# Designing a nanobody against MmarC5_0742

The target is the UPF0254 protein MmarC5_0742 from Methanococcus maripaludis.

Target sequence: MISVATAECFTHGKIGIKIHKMACGYRELEKDPNYGIINGNVFVMASMFLPSKKGIESILNVKLPEPDYVFKYSKAYTQENDILVAKMVANALKNKLKCNIAISSTAGVGKGAVCILTDNNEYVFTSDVYGDLIKGENILKRQTNGLNKSFDTFVEILKKEYGLK

Starting nanobody, numbered sequentially rather than by an antibody scheme: EVQLVESGGGLVQPGGSLRLSCAASGFSFIIYPMSWVRQAPGKGLEWIGRILSFGTANYNPSLESLVTISRDNSKNTLYLQMNSLRAEDTATYYCARIALTGDPRDDLHGLDVWGQGTTVTVSS

A model of the two together, with the target as the first chain:
Amino acid sequence: MISVATAECFTHGKIGIKIHKMACGYRELEKDPNYGIINGNVFVMASMFLPSKKGIESILNVKLPEPDYVFKYSKAYTQENDILVAKMVANALKNKLKCNIAISSTAGVGKGAVCILTDNNEYVFTSDVYGDLIKGENILKRQTNGLNKSFDTFVEILKKEYGLK
Amino acid sequence: EVQLVESGGGLVQPGGSLRLSCAASGFSFIIYPMSWVRQAPGKGLEWIGRILSFGTANYNPSLESLVTISRDNSKNTLYLQMNSLRAEDTATYYCARIALTGDPRDDLHGLDVWGQGTTVTVSS
Repeated sequence: MISVATAECFTHGKIGIKIHKMACGYRELEKDPNYGIINGNVFVMASMFLPSKKGIESILNVKLPEPDYVFKYSKAYTQENDILVAKMVANALKNKLKCNIAISSTAGVGKGAVCILTDNNEYVFTSDVYGDLIKGENILKRQTNGLNKSFDTFVEILKKEYGLK
Repeated sequence: EVQLVESGGGLVQPGGSLRLSCAASGFSFIIYPMSWVRQAPGKGLEWIGRILSFGTANYNPSLESLVTISRDNSKNTLYLQMNSLRAEDTATYYCARIALTGDPRDDLHGLDVWGQGTTVTVSS
């Protein structure tokens, strides 16, 4: 079985929760076309919502760059730093939990970033929605798009790297 | 300005070892996977391998036992260690940056920035 863990900011842990529900065979998802690919093939070691720099660094033993912006106690970054932080968090998560697949997400000002790190590859992408956490613009739309895109990309990785159908 | 500059080429005897360096500047080195490629005189490009942001490397199966790719993200530097060099390893060696878009590939595709190359000659 393929082990998965997530450390999510802007997607609020929902990527890992959705994967878990399919992996365990929750009835509400039995008609999802991706059910058979995930169910019985994947397990979720942890799905974490980690919005703060302090929380991420304490749990994952990683040092992140200083945030470009502050949103209450949450870190926020520009597009380039979201990409960097997503890679750093996914790497730290994979090292900490020794999972096969680590997923991270973060989004400040821009389209955000998601990193899916496997044993042999790294996949980095953004949502399709420009948002601004500081101004409160497109936050939910960016989250929903990012969640859906991340899940779809995760399924494609299972097909491509693990030969699942 | 985005730049990659290779160094460490030269003349080496058969059976010898050589370490090539690639200095990166003008971009955030750590967020890019990197690749090494070579071109022997009169031949096409040959993919050597690539390395992900935090050190996971894959190699051309034909070269896997002869080469090691590493990176030092604190120095913005990519390395190619070559051992047991043969005359057929005589080539110009290029470092290249892998674009962040698209699926990961273990080939010549998606290399968006190239260095000028450094020449390695394996000869008695």

Every structure and outcome here comes from computation, not measurement.

## S28L+M34F+G102Y

The starting nanobody is our first template. Its S28, in CDR1, grazes target E80, while M34 and G102 make no lasting contact. Does the S28L+M34F+G102Y variant lose affinity?

No, predicted affinity is preserved, and the template stays. L28 rests against target E80, while F34 and Y102 stay off the target. Binder N58 gains a hydrogen bond to the target's N120 backbone, and binder L100 meets target V124. Extra contacts need not make a better design.

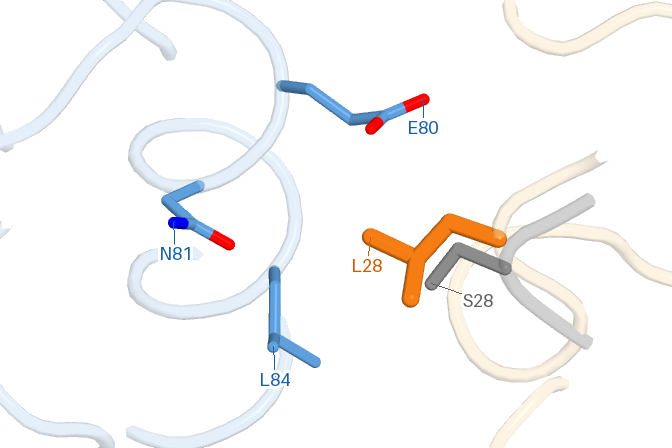
S28L near target E80, N81 and L84, with the old side chain gray, the new one orange and target residues blue. The close-ups each come from a single predicted structure, whose polar contacts are dashed; only those that persist from model to model count as bonds in the text.

## S28L+P33I+L52G

Binder S28 skims target E80, P33 skims target K87 and E122, and L52 in CDR2 lies against target N121 and E122. Suppose S28L+P33I+L52G were introduced. What would happen to binding?

Little change is predicted, so the template stands. L28 and I33 settle against target E80 and E122 respectively, and binder R105 engages target Y123. However, G52 gives up the leucine's packing, and binder D103 loses its salt bridge to target K160. Gains and losses may cancel.

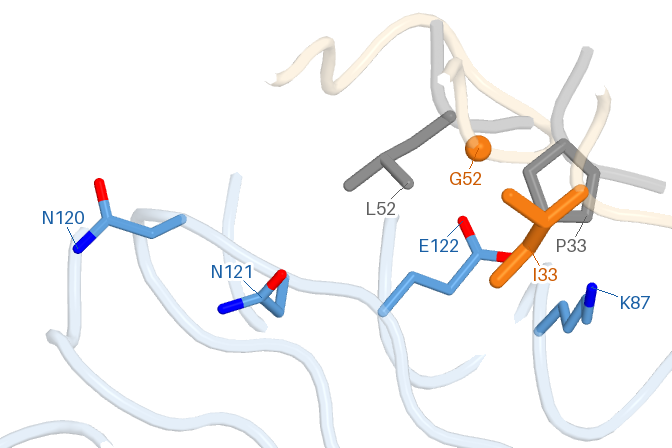
L52G and P33I beside target K87, N120, N121 and E122.

## L52R+F54Y+D103Y

Binder L52 contacts target N121 and E122, F54 lies on the target helix at K87, M88 and N91, and D103 in CDR3 pairs with target K160. Can you tell whether L52R+F54Y+D103Y affects binding?

It seems to: predicted binding weakens sharply, and the variant is dropped. No reliable pose emerges. Arginine might crowd the interface, the Y54 hydroxyl might be costly to bury, and Y103 cannot form a salt bridge, but these effects cannot be separated.

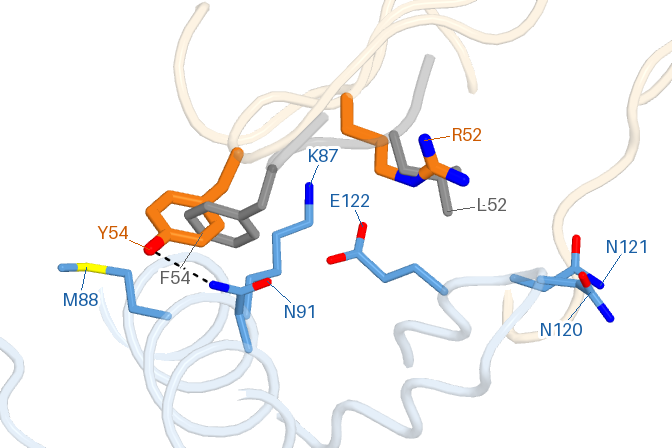
F54Y and L52R with target K87, M88, N91 and N120 to E122.

## P33I+A57T+T101G

Binder P33 brushes target K87 and E122, while A57 and T101 have no regular partner. Assume P33I+A57T+T101G were introduced. Is binding predicted to drop?

No, it is predicted to stay level, leaving the template unchanged. I33 only skims target E122, G101 skims target V124, and T57 remains free. Binder I31 and R105 gain packing, but R50 loses its hydrogen bonds and D103 its salt bridge, perhaps an even trade.

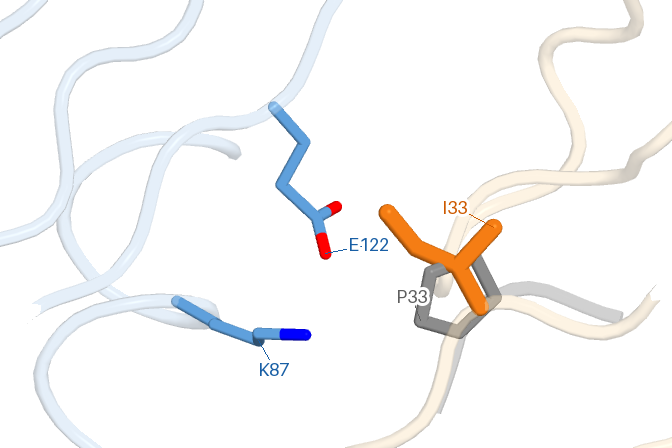
P33I next to target K87 and E122.

## P33I+L52G+G102A

Binder P33 sits loosely by target K87 and E122, L52 presses on target N121 and E122, and G102 is out of contact. True or false: would P33I+L52G+G102A outperform the template?

True, it is predicted to bind better, and it becomes the template. I33 packs against target E122 as G52 largely lets go. Binder I31, T56 and R105 reach target E80, N121 and Y123 respectively, although the D103 salt bridge disappears.

The same pair at 33 and 52 only ties when accompanied by S28L. Alanine at 102 might help by restricting CDR3 flexibility, but it has no steady target partner, and the contacts do not explain the difference.

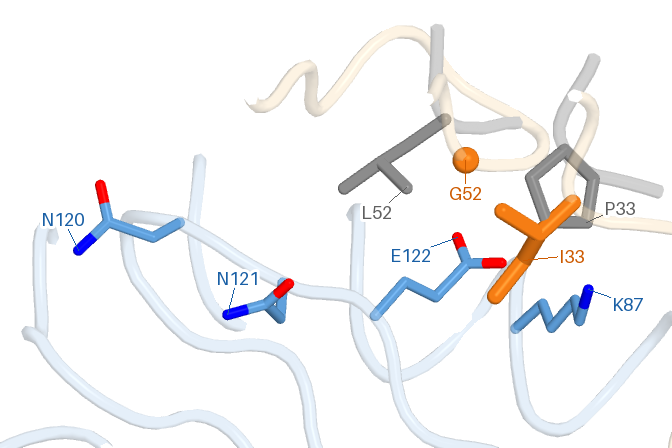
L52G and P33I among target K87, N120, N121 and E122.

## I31F+R105H

Binder I31 rests on target E80 and L84, with its backbone hydrogen-bonded to target K87. Binder R105 lies along target Y123 and K160. Which direction does binding move with I31F+R105H?

Steeply downward in the prediction, so neither mutation is kept. F31 retains the same partners, whereas H105 loses touch with the target. Histidine may lack arginine's reach, and the rigid phenylalanine ring may fit the helix less well than isoleucine.

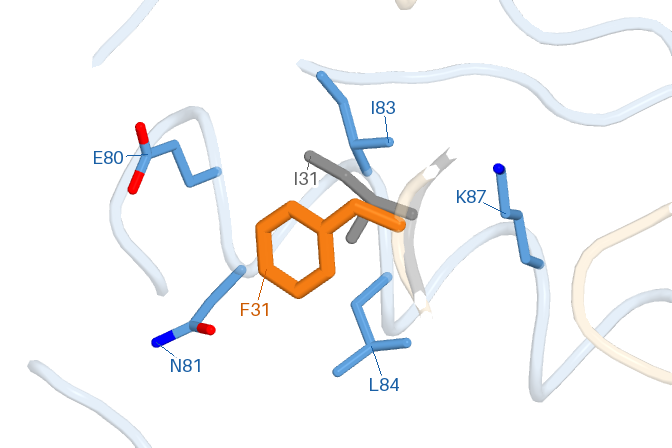
I31F against target E80, N81, I83, L84 and K87.

## S28F+G52L

Binder S28 and G52 only just reach target E80 and E122 respectively. Does the S28F+G52L variant lose affinity?

No, computed affinity holds, and so does the template. F28 covers target E80 and L84, and L52 regains target N121 and E122. Meanwhile, binder R50 and the S53 backbone lose hydrogen bonds to those last residues, which may offset the added packing.

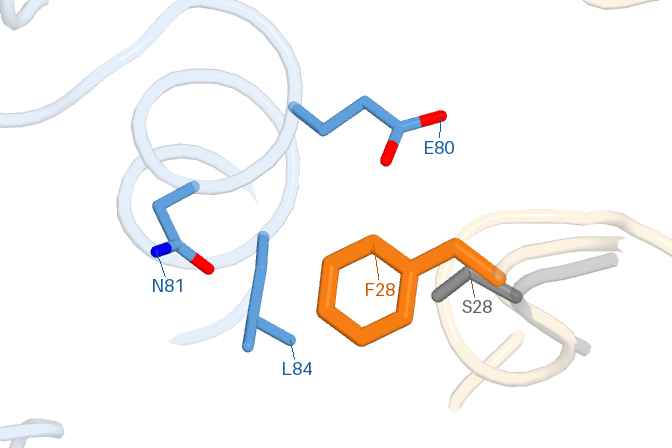
S28F beside target E80, N81 and L84.

## I31W+S53N

Binder I31 sits on target E80 and L84, while S53 hydrogen-bonds to target K87 and E122. Suppose we introduce I31W+S53N. What happens to binding?

It is expected to weaken greatly, and the variant is set aside. The nanobody cannot be placed with confidence. Serine's small hydroxyl plausibly fits between target helix and strand where an amide cannot, though tryptophan's bulk could equally be responsible.

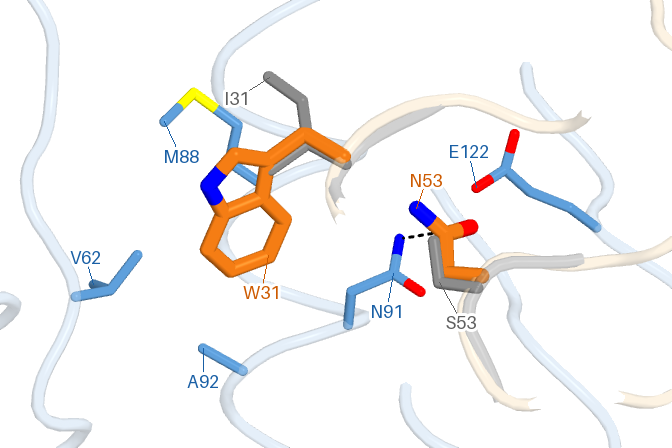
I31W and S53N with target V62, M88, N91, A92 and E122, the old binder overlaid on the new pose.

## S28P+A57T+N58T

Binder S28 brushes target E80, A57 brushes target N120, and N58 lightly meets target N120 and N121. Assume S28P+A57T+N58T were introduced. Is binding predicted to fall?

No, it is predicted to hold steady, and the template remains. P28 leans on target E80 as binder I31 leaves it, T57 stays marginal, and T58 hydrogen-bonds to the target's N120 backbone. A bond at the rim may gain little over one to water.

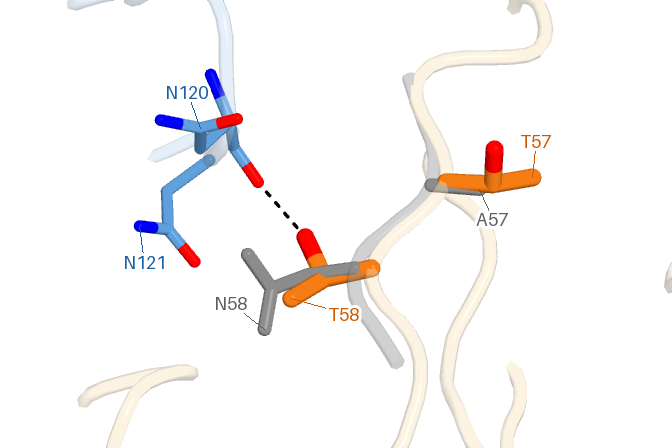
N58T and A57T near target N120 and N121.

## T56G+P104F+R105M

Binder T56 nestles against the target loop at N120 and N121. In CDR3, P104 meets target Y123, and R105 meets target Y123 and K160. True or false: would T56G+P104F+R105M beat the template?

False, it is predicted to bind far worse and is discarded. F104 reaches target Y123 and T153, and M105 reaches target Y123, I157 and K160, but G56 loses the loop. The added hydrophobic contact may not compensate for removing threonine's packing, proline's rigidity or arginine's polar tip.

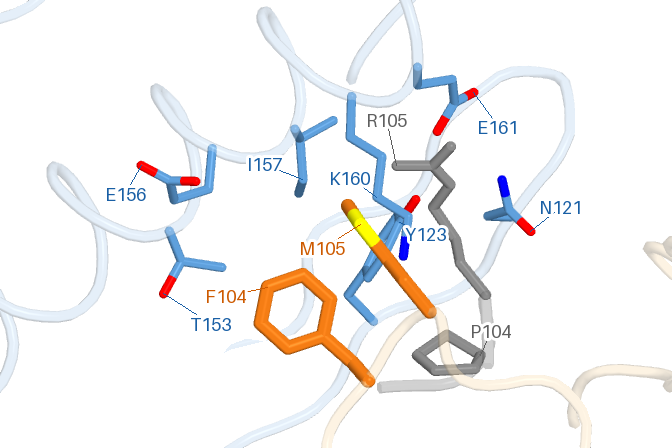
R105M and P104F with target residues including Y123, T153, I157 and K160.

## S28L+I33P+R105G

Binder S28 grazes target E80, I33 rests on target E122, and R105 spans target Y123 and K160. Which way does binding move with S28L+I33P+R105G?

Far downward, as modelled, so the template stays. L28 and G105 make no lasting contact, P33 merely skims target K87, and the side chain of binder S53 loses its bond to target E122. Stripping packing from adjacent residues of the target strand is a likely cause.

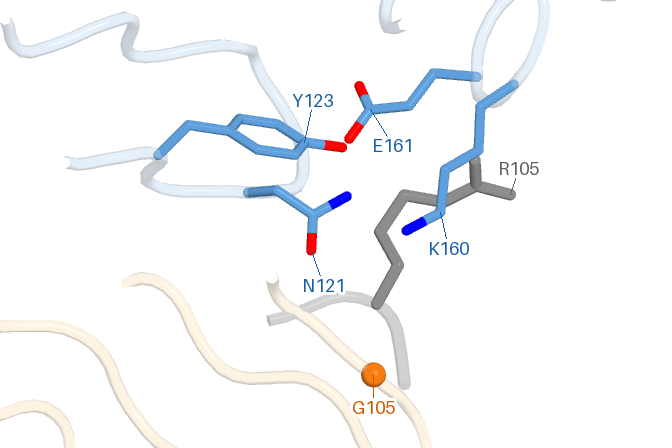
R105G near target N121, Y123, K160 and E161.

## R50T+S53D

In CDR2, R50 hydrogen-bonds to target N121, and S53 to target K87 and E122. Does the R50T+S53D variant lose affinity?

Yes, a large loss is predicted, with no trustworthy pose, and the variant is rejected. Aspartate would put a negative charge beside target E122, and threonine is probably too short to reach target N121. Either could unsettle the interface.

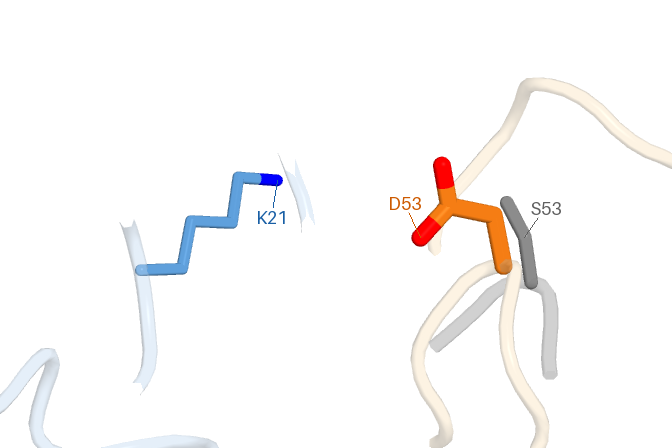
S53D with target K21, the old binder overlaid on the new pose.

## S28P+A57T+T101F

Binder S28 and A57 lightly touch target E80 and N120 respectively, while T101 in CDR3 has no steady partner. Suppose S28P+A57T+T101F were introduced. How would binding respond?

It is predicted to improve, and this variant becomes the template. P28 settles on target E80, T57 stays marginal, and F101 spreads across target I83, V124, F125 and T126. Since S28P+A57T only ties when combined with N58T, phenylalanine is the likeliest contributor, though it is never tested alone. Its ring seems well suited to this largely hydrophobic patch between helix and strand.

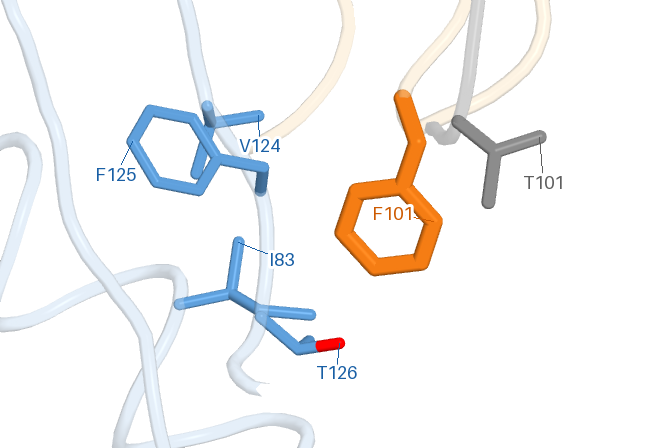
T101F against target I83, V124, F125 and T126.

## P28K+G52L+D107Y

Binder P28 rests on target E80, G52 skims target E122, and D107 is out of contact. Can you tell whether P28K+G52L+D107Y affects binding?

It doesn't appear to in the prediction, so the template is retained. K28 lies along target E80 and L84 and hydrogen-bonds to target N81, while Y107 stays free. L52 regains target N121 and E122, but binder I33 and T56 lose their packing. Leucine may again gain contact at its neighbors' expense.

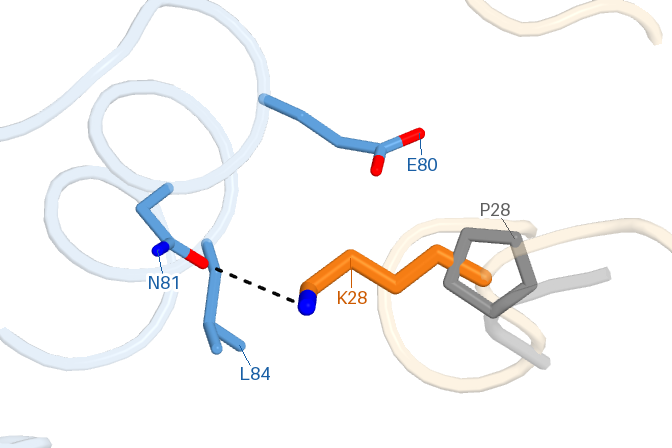
P28K beside target E80, N81 and L84.

## Y32R+R50L

Binder Y32 grazes target K87, and R50 hydrogen-bonds to target N121. Assume Y32R+R50L were introduced. Is binding predicted to drop?

Yes, it is predicted to drop, and neither mutation is kept. L50 only brushes target N120 and N121, R32 still grazes target K87, and binder R105 loses a hydrogen bond to target Y123. Leucine's inability to bond with the polar loop could matter, as could placing a positive charge near a lysine.

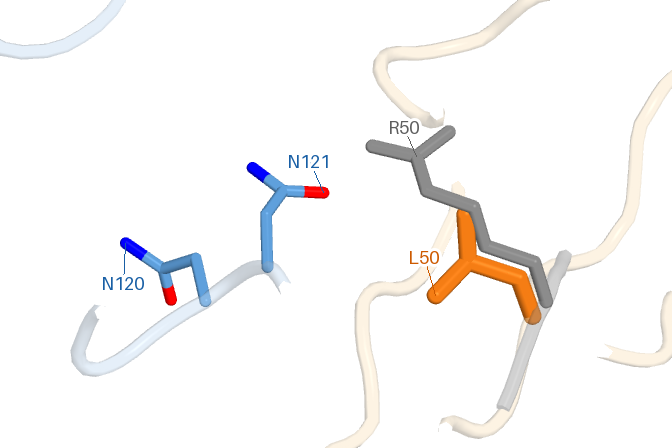
R50L near target N120 and N121.

## I33A+G52L

Binder I33 presses on target E122, which G52 only just reaches. True or false: would I33A+G52L outperform the template?

False, its predicted binding is much weaker, and the template stands. L52 contacts target N121 and E122, but A33 makes only glancing contact, and binder R50 and T56 lose their hold on the target loop. G52L appears in tying variants that keep I33, so suspicion falls on the shortened side chain at 33, alone or together with leucine.

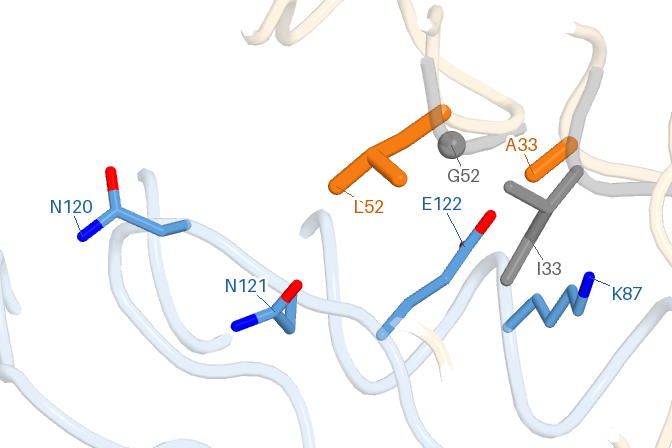
G52L and I33A with target K87, N120, N121 and E122.

## I31Y+F101N

Binder I31 rests on target I83 and L84, while F101 covers target I83 and V124 to T126. Which direction does binding move with I31Y+F101N?

Sharply downward, as computed, and the variant is dropped. Y31 keeps target L84 but trades target I83 for E80 and a hydrogen bond to N81. Binder N101 bonds to the target's T126 backbone without the ring's packing. These polar contacts seem a poor substitute for covering hydrophobic surface.

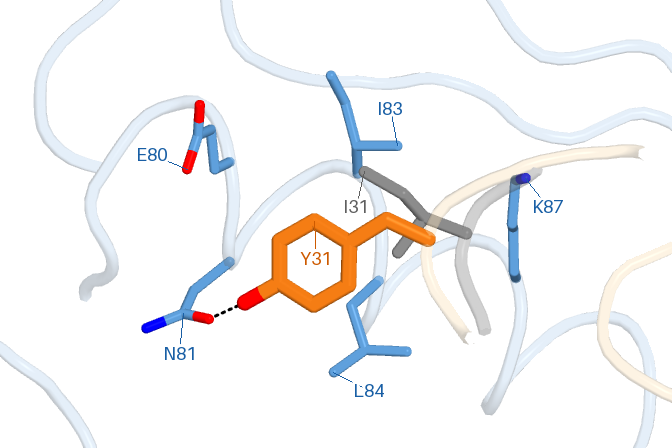
I31Y beside target E80, N81, I83, L84 and K87.

## P28N+I31W+F101V

Binder P28 touches target E80, while I31 and F101 share target I83 and extend to target L84 and V124 to T126 respectively. Does the P28N+I31W+F101V variant lose affinity?

Yes, predicted affinity falls heavily, so the template stays. N28 loses contact, W31 sits on target E80 and L84, and V101 merely grazes target T126. Binder S53 also loses its side-chain bond to target E122. Hydrophobicity alone seems insufficient: valine may be too small for its site and tryptophan too large.

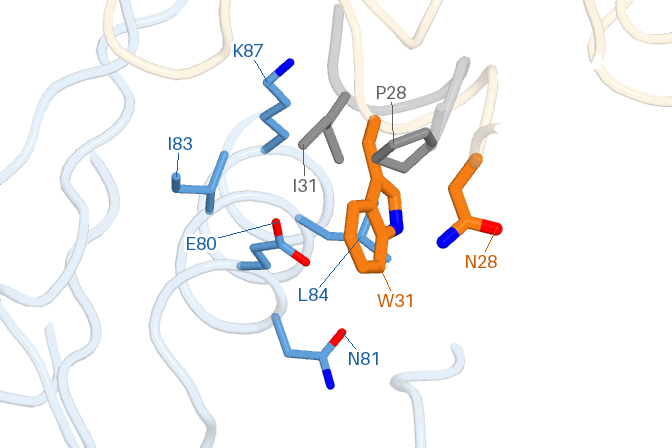
I31W and P28N with target E80, N81, I83, L84 and K87.

## N58A+H109K

Binder N58 skims target N120 and N121, and H109 in CDR3 makes no lasting contact. Suppose N58A+H109K were introduced. What would happen to binding?

It is predicted to improve slightly, and both mutations are kept. A58 grazes target N120, K109 stays off the target, and binder T56 now also reaches target L117. That contact appears in poorer variants too, so the contacts do not clearly explain this small gain.

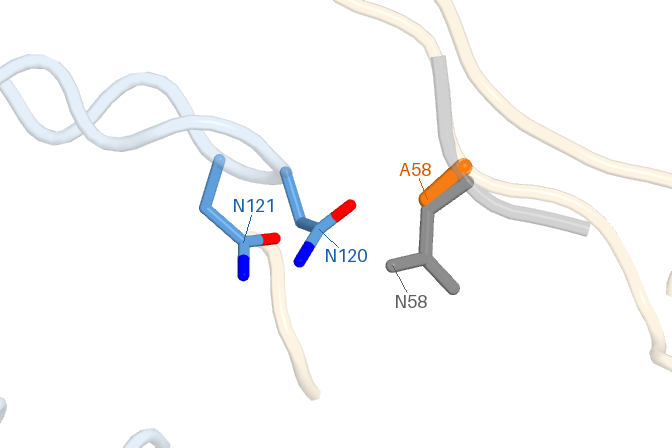
N58A near target N120 and N121.

## The final design and what the target wants

The best design carries S28P+P33I+L52G+A57T+N58A+T101F+G102A+H109K. It is predicted to bind far better than the starting nanobody, with a confidently modelled interface.

Final sequence: EVQLVESGGGLVQPGGSLRLSCAASGFPFIIYIMSWVRQAPGKGLEWIGRIGSFGTTAYNPSLESLVTISRDNSKNTLYLQMNSLRAEDTATYYCARIALFADPRDDLKGLDVWGQGTTVTVSS

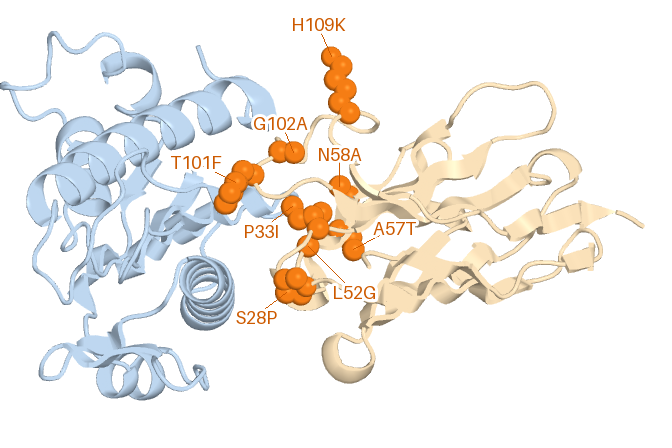
The final complex, with the target pale blue, the binder pale orange and side chains that differ from the start as orange spheres.

The predictions favor a binder that joins the target helix around I83 to N91 with the target loop and strand around N120 to T126. On the helix, they favor hydrophobic side chains: binder I30 and I31 over target L84, binder I31 and L100 at target I83, and binder F54 across target K87, M88 and N91. Phenylalanine at binder position 101 bridges helix and strand.

Toward the target loop, they favor a small hydroxyl at binder S53, bonding to target K87 and E122, and a long hydrogen-bond donor at binder R50 for target N121. Binder I33, paired with glycine at 52, covers target E122, while binder T56 hugs the loop. Binder P104 and R105 rest on target Y123, with the arginine extending to target K160. Binder position 28 tolerates varied side chains.

The predictions disfavor variants with aromatic rings at binder position 31, asparagine or aspartate at 53, or shorter side chains at 33, 50, 56, 101 or 105 once these are engaged. These mutations all come in combinations, so each warning is an inference. Overall, the predictions favor covering the target's hydrophobic patch while preserving the hydrogen bonds beside it.